# Designing an antibody Fv against a TIGR02301 family protein from Chromatiaceae

Target sequence: MRRIGLAAGLLLAAALAQAEPLDEQTGQLLVNAVEAAYALDLFNSRCRSDQSGRRTDNLNKELVSRFRMTVLDVQDDLFPEGYYRDAQARMQRDFLARLRAMGGCDGAKQARLRDELTRRYDTAMGEIAARP

Starting Fv, numbered sequentially along each chain: VH: EVKLHQSGAELVNPGASVKISCKAPGYPLTKISLEWVKQRPGHGLEWIGEIPPVNGKTNYNEKFKDKATFTADTSSNTAYMQLSSLTSDDSAVYYCAKGRAKYWGQGTTVTVSS VL: DIELTQSPSSMYASLGERVTITCKASQDISDYLNWFQQKPGKSPKTLIYHTPISKDGVPSRFSGSGSGQDYSLIISSLEFEDMGIYYCLQVISFPYTFGGGTKLELK

Here is the predicted structure of the unmutated complex.
């Protein structure tokens, strides 16, 4: 008799398959979106006196609605740091290093950095919205 | 479902130290943070602090910075909280948690004898 | 530290009744508010993390709502197993802080 216990195990596996695992492609899209929102919000905060965090807030609404995840969940669970505060520290460090290399806020404005960051954000939001 | 497993109940003398453990099977301590919470009867719950992935900075509630010390052992994948200079006020149930308290351990009761 | 004020501190309710428990924060916590249930002698069980997200496996009768400083946990139709103590918890800033709890008892 083959394994009535295997059939019970398959039922348990079916229950586990109803959990919400993210595939690797979707996980990477969420990471990219969080980084794009964070960078644009950092530019606005640092160079335009706008501490609203509006891009991250808008992304958070999409993540909650579509994936039942917060921006902090993505930072905890999908970023290589494994901890949202370390992920944020790295993103801030990377942005500030880029800003310094461009000659600060004045150099970044001359290079039209905000336009690039806005395009990255809009692209990332569009990719999330295109997921079925 | 994350399962957090804590060490068993402790009965300790005033002035001593105690070390309680937390394991998260399937979750390497190099990739997760863990949090600690104190619950005293009649005094509610207090967040003690968190230990980030190994080699990150620990974050203590200022109230507990001289009471609690967090350590981790990657070879056994075990996080620890040590409580020092125990008094009756330290008698409580202590929980480990993960994901900003999304998941909770079963608790460890510490009783400081009078 | 951010103070959380839960109301009521205790209540009686009947099976099938709609139950609402509130949590007011001393400042805007931007939906970084969790709700958990604790039964006597048991560990906490998270119901809602980062309002309004329900944790997987939590019965659909539990819902979280609110924004800014004002949050609610709602049990749409009380069941016998829902007896226990309910807590809110803010996770926006260190130190994370807890509400005082709401004890829910069967009428």

Nothing here was measured; every structure and outcome is a computed prediction.

## Loops around target L72, G82 and Y83

Given V to G at VH position 54 and Y to D at VL position 32, the first candidate was predicted to bind far worse than the starting Fv, which remained the working design. VH V54 had no steady contact, whereas VL Y32 packed against target L72. The candidate could not be placed reliably, but a charged aspartate would plausibly be a poor partner for leucine.

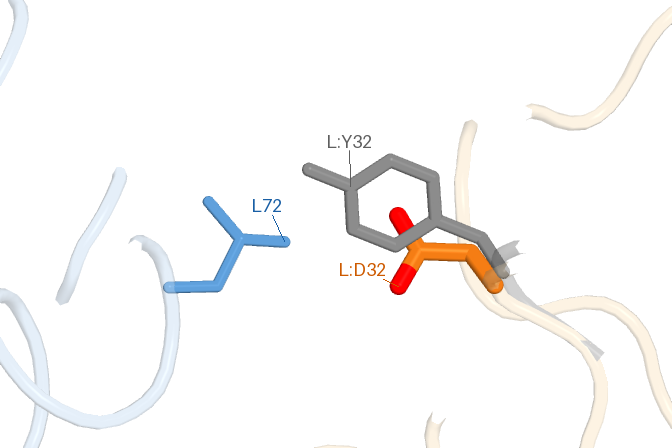
Y to D at VL position 32, overlaid on the earlier pose near L72, with the old side chain gray, the new one orange and target residues blue. The close-ups each come from a single predicted structure, whose polar contacts are dashed; the text goes by what most predictions agree on, which may be fewer bonds.

Swapping K to Q at VH position 31 and K to Y at VL position 55 destabilized the modelled complex, leaving its geometry uncertain. VH K31 had only grazed target G82 and VL K55 had no steady partner, so contacts did not explain the loss.

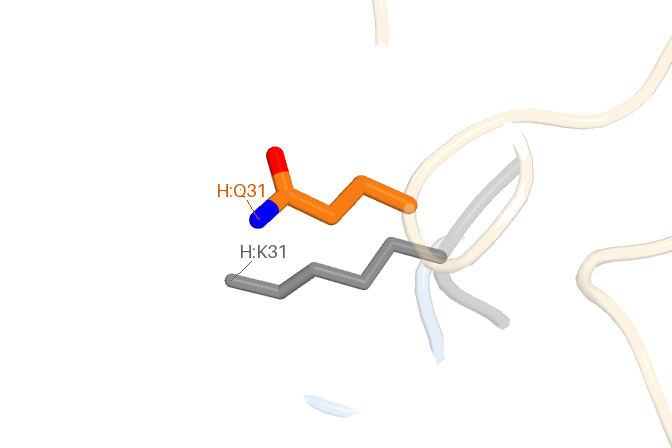
K to Q at VH position 31, with no target residue near enough to draw.

P to H at VH position 52, with Y to L at VL position 96, rendered the predicted binder less potent. The proline had packed on target Y83, and the tyrosine had hydrogen-bonded to target Y84. No dependable pose emerged; histidine may have crowded Y83, or leucine may have been a poor substitute for an aromatic ring.

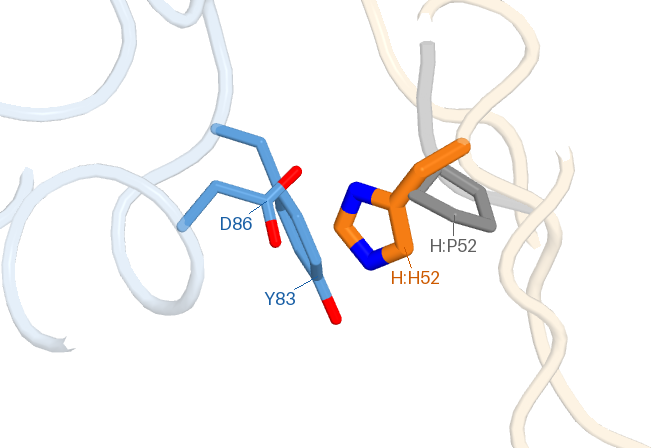
P to H at VH position 52, overlaid on the earlier pose near target Y83 and D86.

S to R at VH position 33, with H to K at VL position 50, was a large loss for predicted binding. The serine had rested against target Y83 and the histidine against target T70. The new arrangement was unresolved, but long, charged side chains may have fitted these close contacts badly.

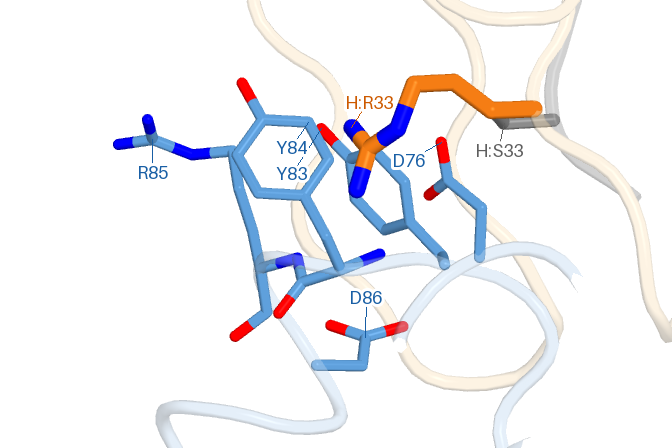
S to R at VH position 33, overlaid on the earlier pose near target D76 and Y83 through D86.

## The target stretch from Y83 to D86

After Y to H at VL position 32 and F to G at VL position 94, the Fv was predicted to bind more loosely. The original rings had packed on target L72 and R85, respectively. The candidate had no trustworthy pose, though shrinking one ring and deleting the other presumably cost packing surface.

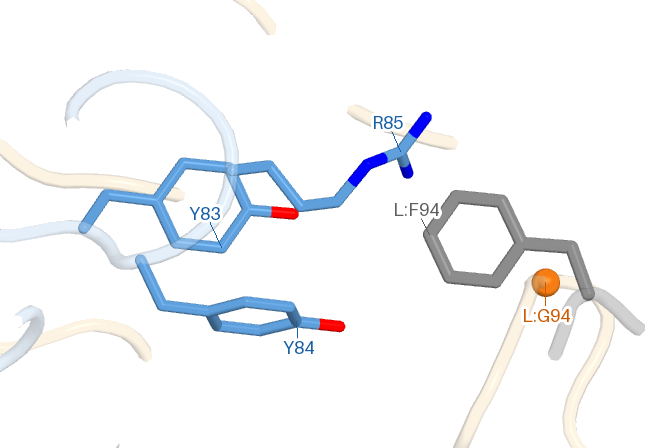
F to G at VL position 94, beside target Y83, Y84 and R85.

The candidate bearing N to L at VH position 59 and Y to W at VL position 96 was expected to stick about as well as the working design, and was not kept. VH L59 traded a hydrogen bond to target Y83 for packing on R85, while VL W96 merely brushed target Y84, losing the hydrogen bond there. The new packing may have offset the lost bonds.

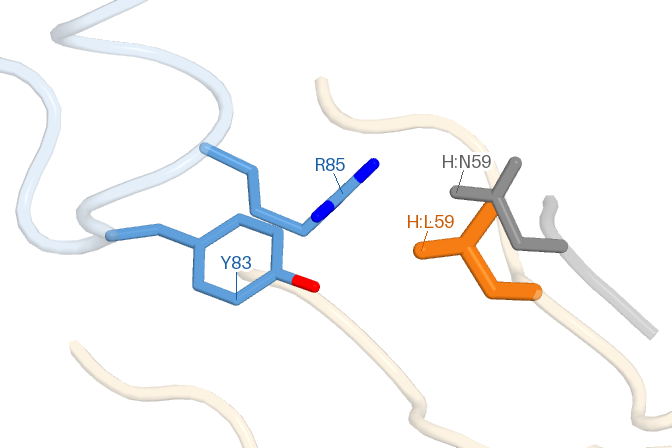
N to L at VH position 59, beside target Y83 and R85.

Given S to A at VH position 33 and F to I at VL position 94, the Fv was predicted to bind much as before, so the working design stood. Alanine still packed on target Y83, and isoleucine on target R85. Apparently neither the hydroxyl nor the aromatic ring was essential.

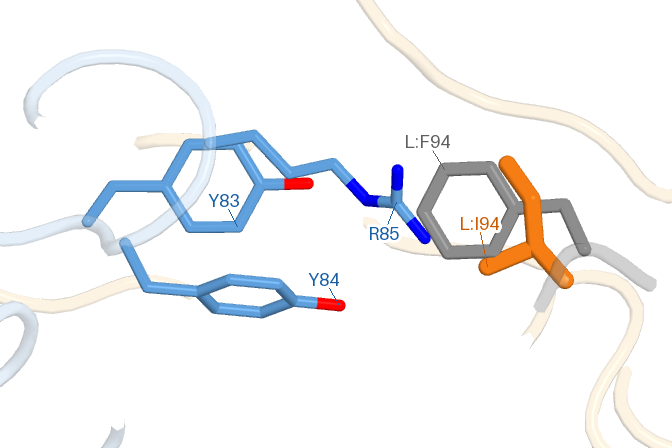
F to I at VL position 94, beside target Y83, Y84 and R85.

Swapping P to V at both VH position 52 and VL position 52 greatly stabilized the modelled complex, and this candidate became the working design. VH V52 kept the packing on target Y83, while VL V52 lightly touched target V64, where proline had no steady contact. VH N55 gained a hydrogen bond to target D86, and VH P53 lost its packing on Y83. Removing proline's backbone constraint may have let the loops settle better, but neither swap could be credited alone.

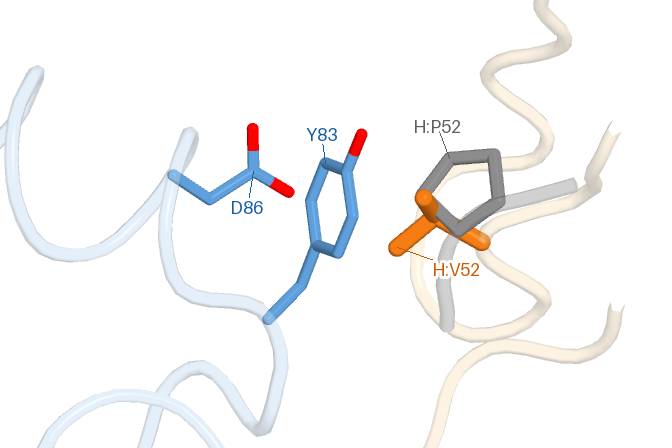
P to V at VH position 52, beside target Y83 and D86.

E to Q at VH position 50 rendered the Fv less potent in the prediction and was dropped. Both side chains packed on target Y83 and hydrogen-bonded to it, so the contacts showed no cause. A charged carboxylate may simply have accepted the stronger hydrogen bond.

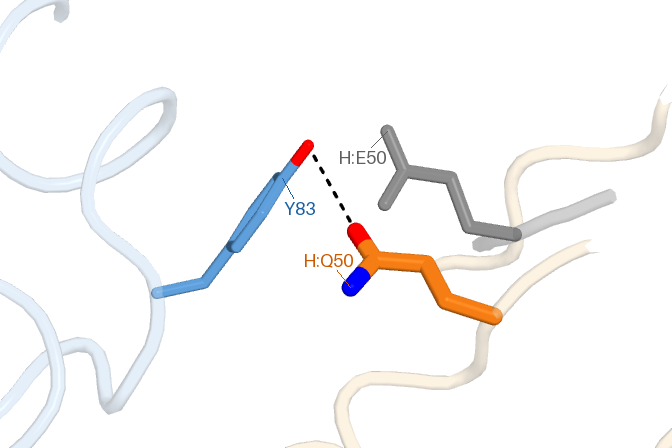
E to Q at VH position 50, beside target Y83.

## The helices and loops from target V64 to G82

K to S at VH position 31, with K to Y at VL position 55, was a heavy loss for computed binding and gave no reliable pose. In the working design, VH K31 grazed target D76 and G82, and VL K55 grazed target R68. Such faint contacts explained little, although the same VL swap had now appeared in two candidates predicted to be weaker.

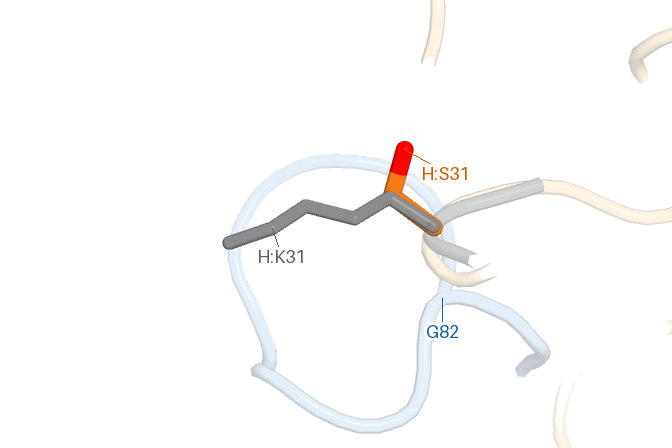
K to S at VH position 31, overlaid on the earlier pose near target G82.

After I to T at VL position 53, the Fv was expected to bind more loosely. Isoleucine had packed on target V64, R68 and M69, whereas threonine reached only V64. This lone swap suggested that the patch needed the larger, nonpolar side chain.

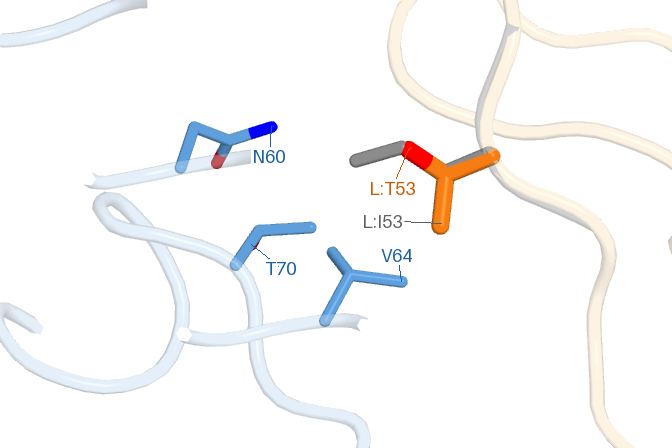
I to T at VL position 53, with the old binder overlaid on the new pose near target N60, V64 and T70.

The candidate bearing R to T at VH position 100 and K to E at VL position 55 was expected to stick far worse than the working design. VH R100 had formed salt bridges with target D73 and D76 and packed on L72 and Y84; VL K55 had only brushed target R68. The pose became uncertain. Threonine lacks arginine's reach and charge, making it the likelier cause, though it was not tested alone.

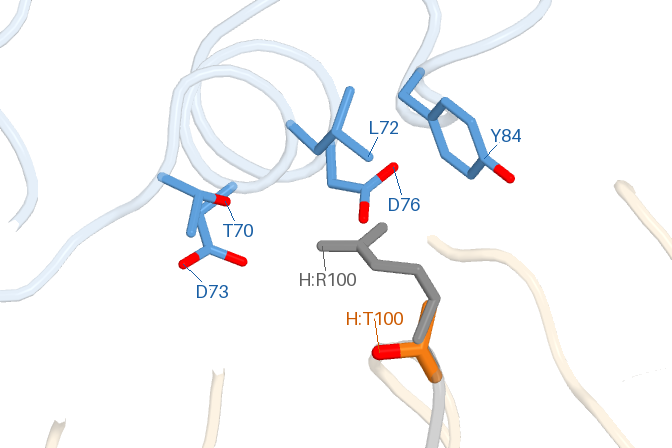
R to T at VH position 100, overlaid on the earlier pose near target L72, D73, D76 and Y84.

## The rim of target Y83 and the nearby aspartates

Given E to L at VH position 50 and Y to V at VL position 32, the Fv was predicted to bind worse. Leucine retained the packing on target Y83 but lost the hydrogen bond, and valine made no steady contact with target L72. A new backbone hydrogen bond between VL I92 and target R85 apparently did not compensate.

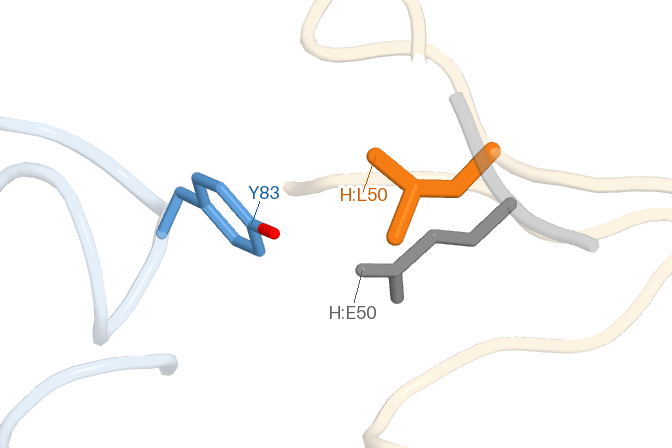
E to L at VH position 50, beside target Y83.

Swapping I to N at VH position 32 stabilized the modelled complex, and this candidate became the working design. Isoleucine had scarcely reached target G82. Asparagine packed on target D76 and hydrogen-bonded to it, while its backbone bonded to that of G82. Target D77 also gained packing from VH Y27 and K31 and a hydrogen bond from VH Y27. An amide able to donate hydrogen bonds seemed better suited to this acidic surface than a hydrocarbon.

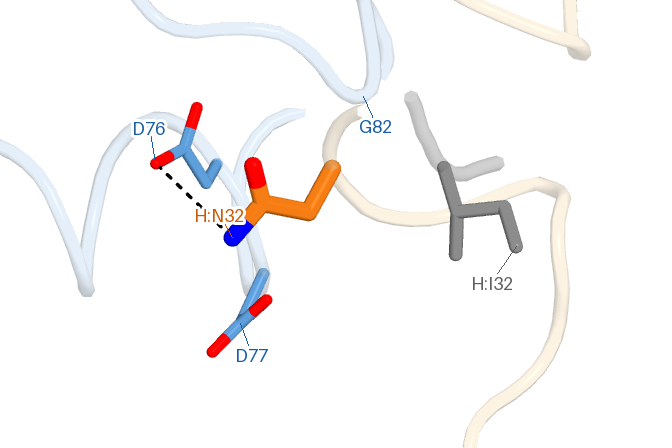
I to N at VH position 32, beside target D76, D77 and G82.

N to T at VH position 32, with K to Y at VH position 102, rendered the predicted binder far less potent, with no settled pose. The swaps removed the asparagine engaging target D76 and G82 and the lysine forming a salt bridge with target D73. Threonine may have been too short, or tyrosine too bulky.

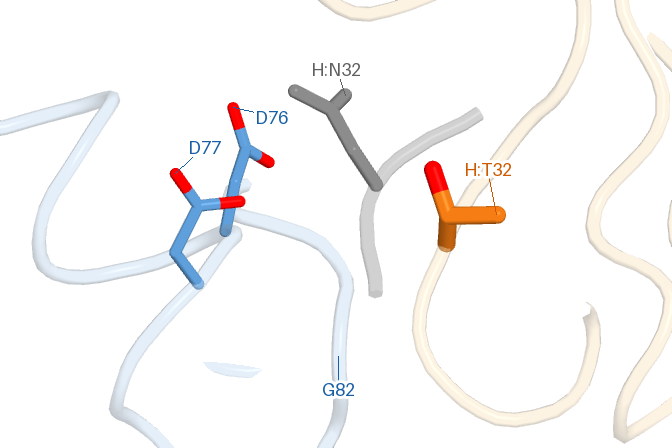
N to T at VH position 32, overlaid on the earlier pose near target D76, D77 and G82.

K to E at VH position 57, with K to Q at VH position 102, was a gain for predicted binding, and both swaps were kept. Salt bridges to target D86 and D73 disappeared: VH E57 placed a like charge near D86, and VH Q102 only grazed D73. VL Y49 gained packing on D73 but lost its hydrogen bond to the backbone of target R68. These contacts did not readily explain the improvement.

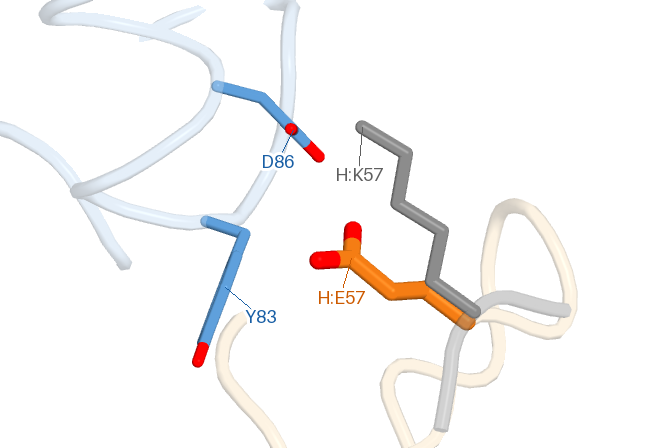
K to E at VH position 57, beside target Y83 and D86.

## What the target asked of a binder

The best design was this last working design, predicted to bind far better than the start. It carried VH N32, V52, E57 and Q102, together with VL V52.

Final sequence: VH: EVKLHQSGAELVNPGASVKISCKAPGYPLTKNSLEWVKQRPGHGLEWIGEIVPVNGETNYNEKFKDKATFTADTSSNTAYMQLSSLTSDDSAVYYCAKGRAQYWGQGTTVTVSS VL: DIELTQSPSSMYASLGERVTITCKASQDISDYLNWFQQKPGKSPKTLIYHTVISKDGVPSRFSGSGSGQDYSLIISSLEFEDMGIYYCLQVISFPYTFGGGTKLELK

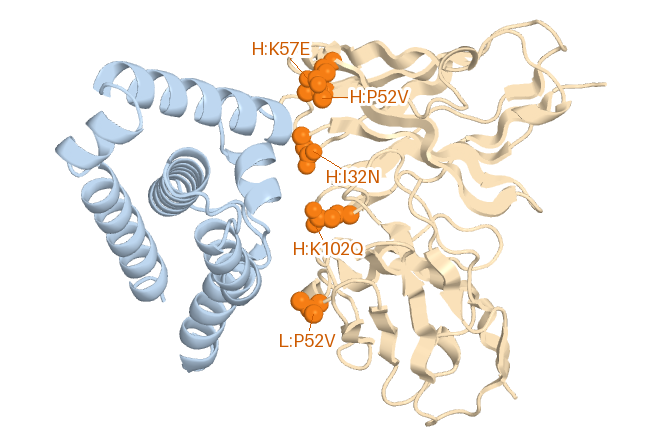
The final complex, with the target pale blue, the binder pale orange and side chains that differ from the start shown as orange spheres.

The predictions favored surrounding target Y83 with a small residue at VH 33, valine at VH 52 and glutamate at VH 50, with VH N59 adding a replaceable hydrogen bond. At the acidic helix, they favored the long, positive VH R100 against target D73 and D76, and asparagine at VH 32 against D76. Elsewhere they favored nonpolar packing: VL I53 on target V64 and R68, the VL Y32 ring on L72, and phenylalanine or isoleucine at VL 94 on R85.

Single swaps argued against neutralizing VH E50 or making VL I53 smaller and polar. Paired swaps cautioned, less conclusively, against large residues at VH 33 or 52 and against replacing VH R100, VL Y32 or VL K55. Not every salt bridge needed preserving, since those of VH K57 and K102 were given up together as predicted binding improved.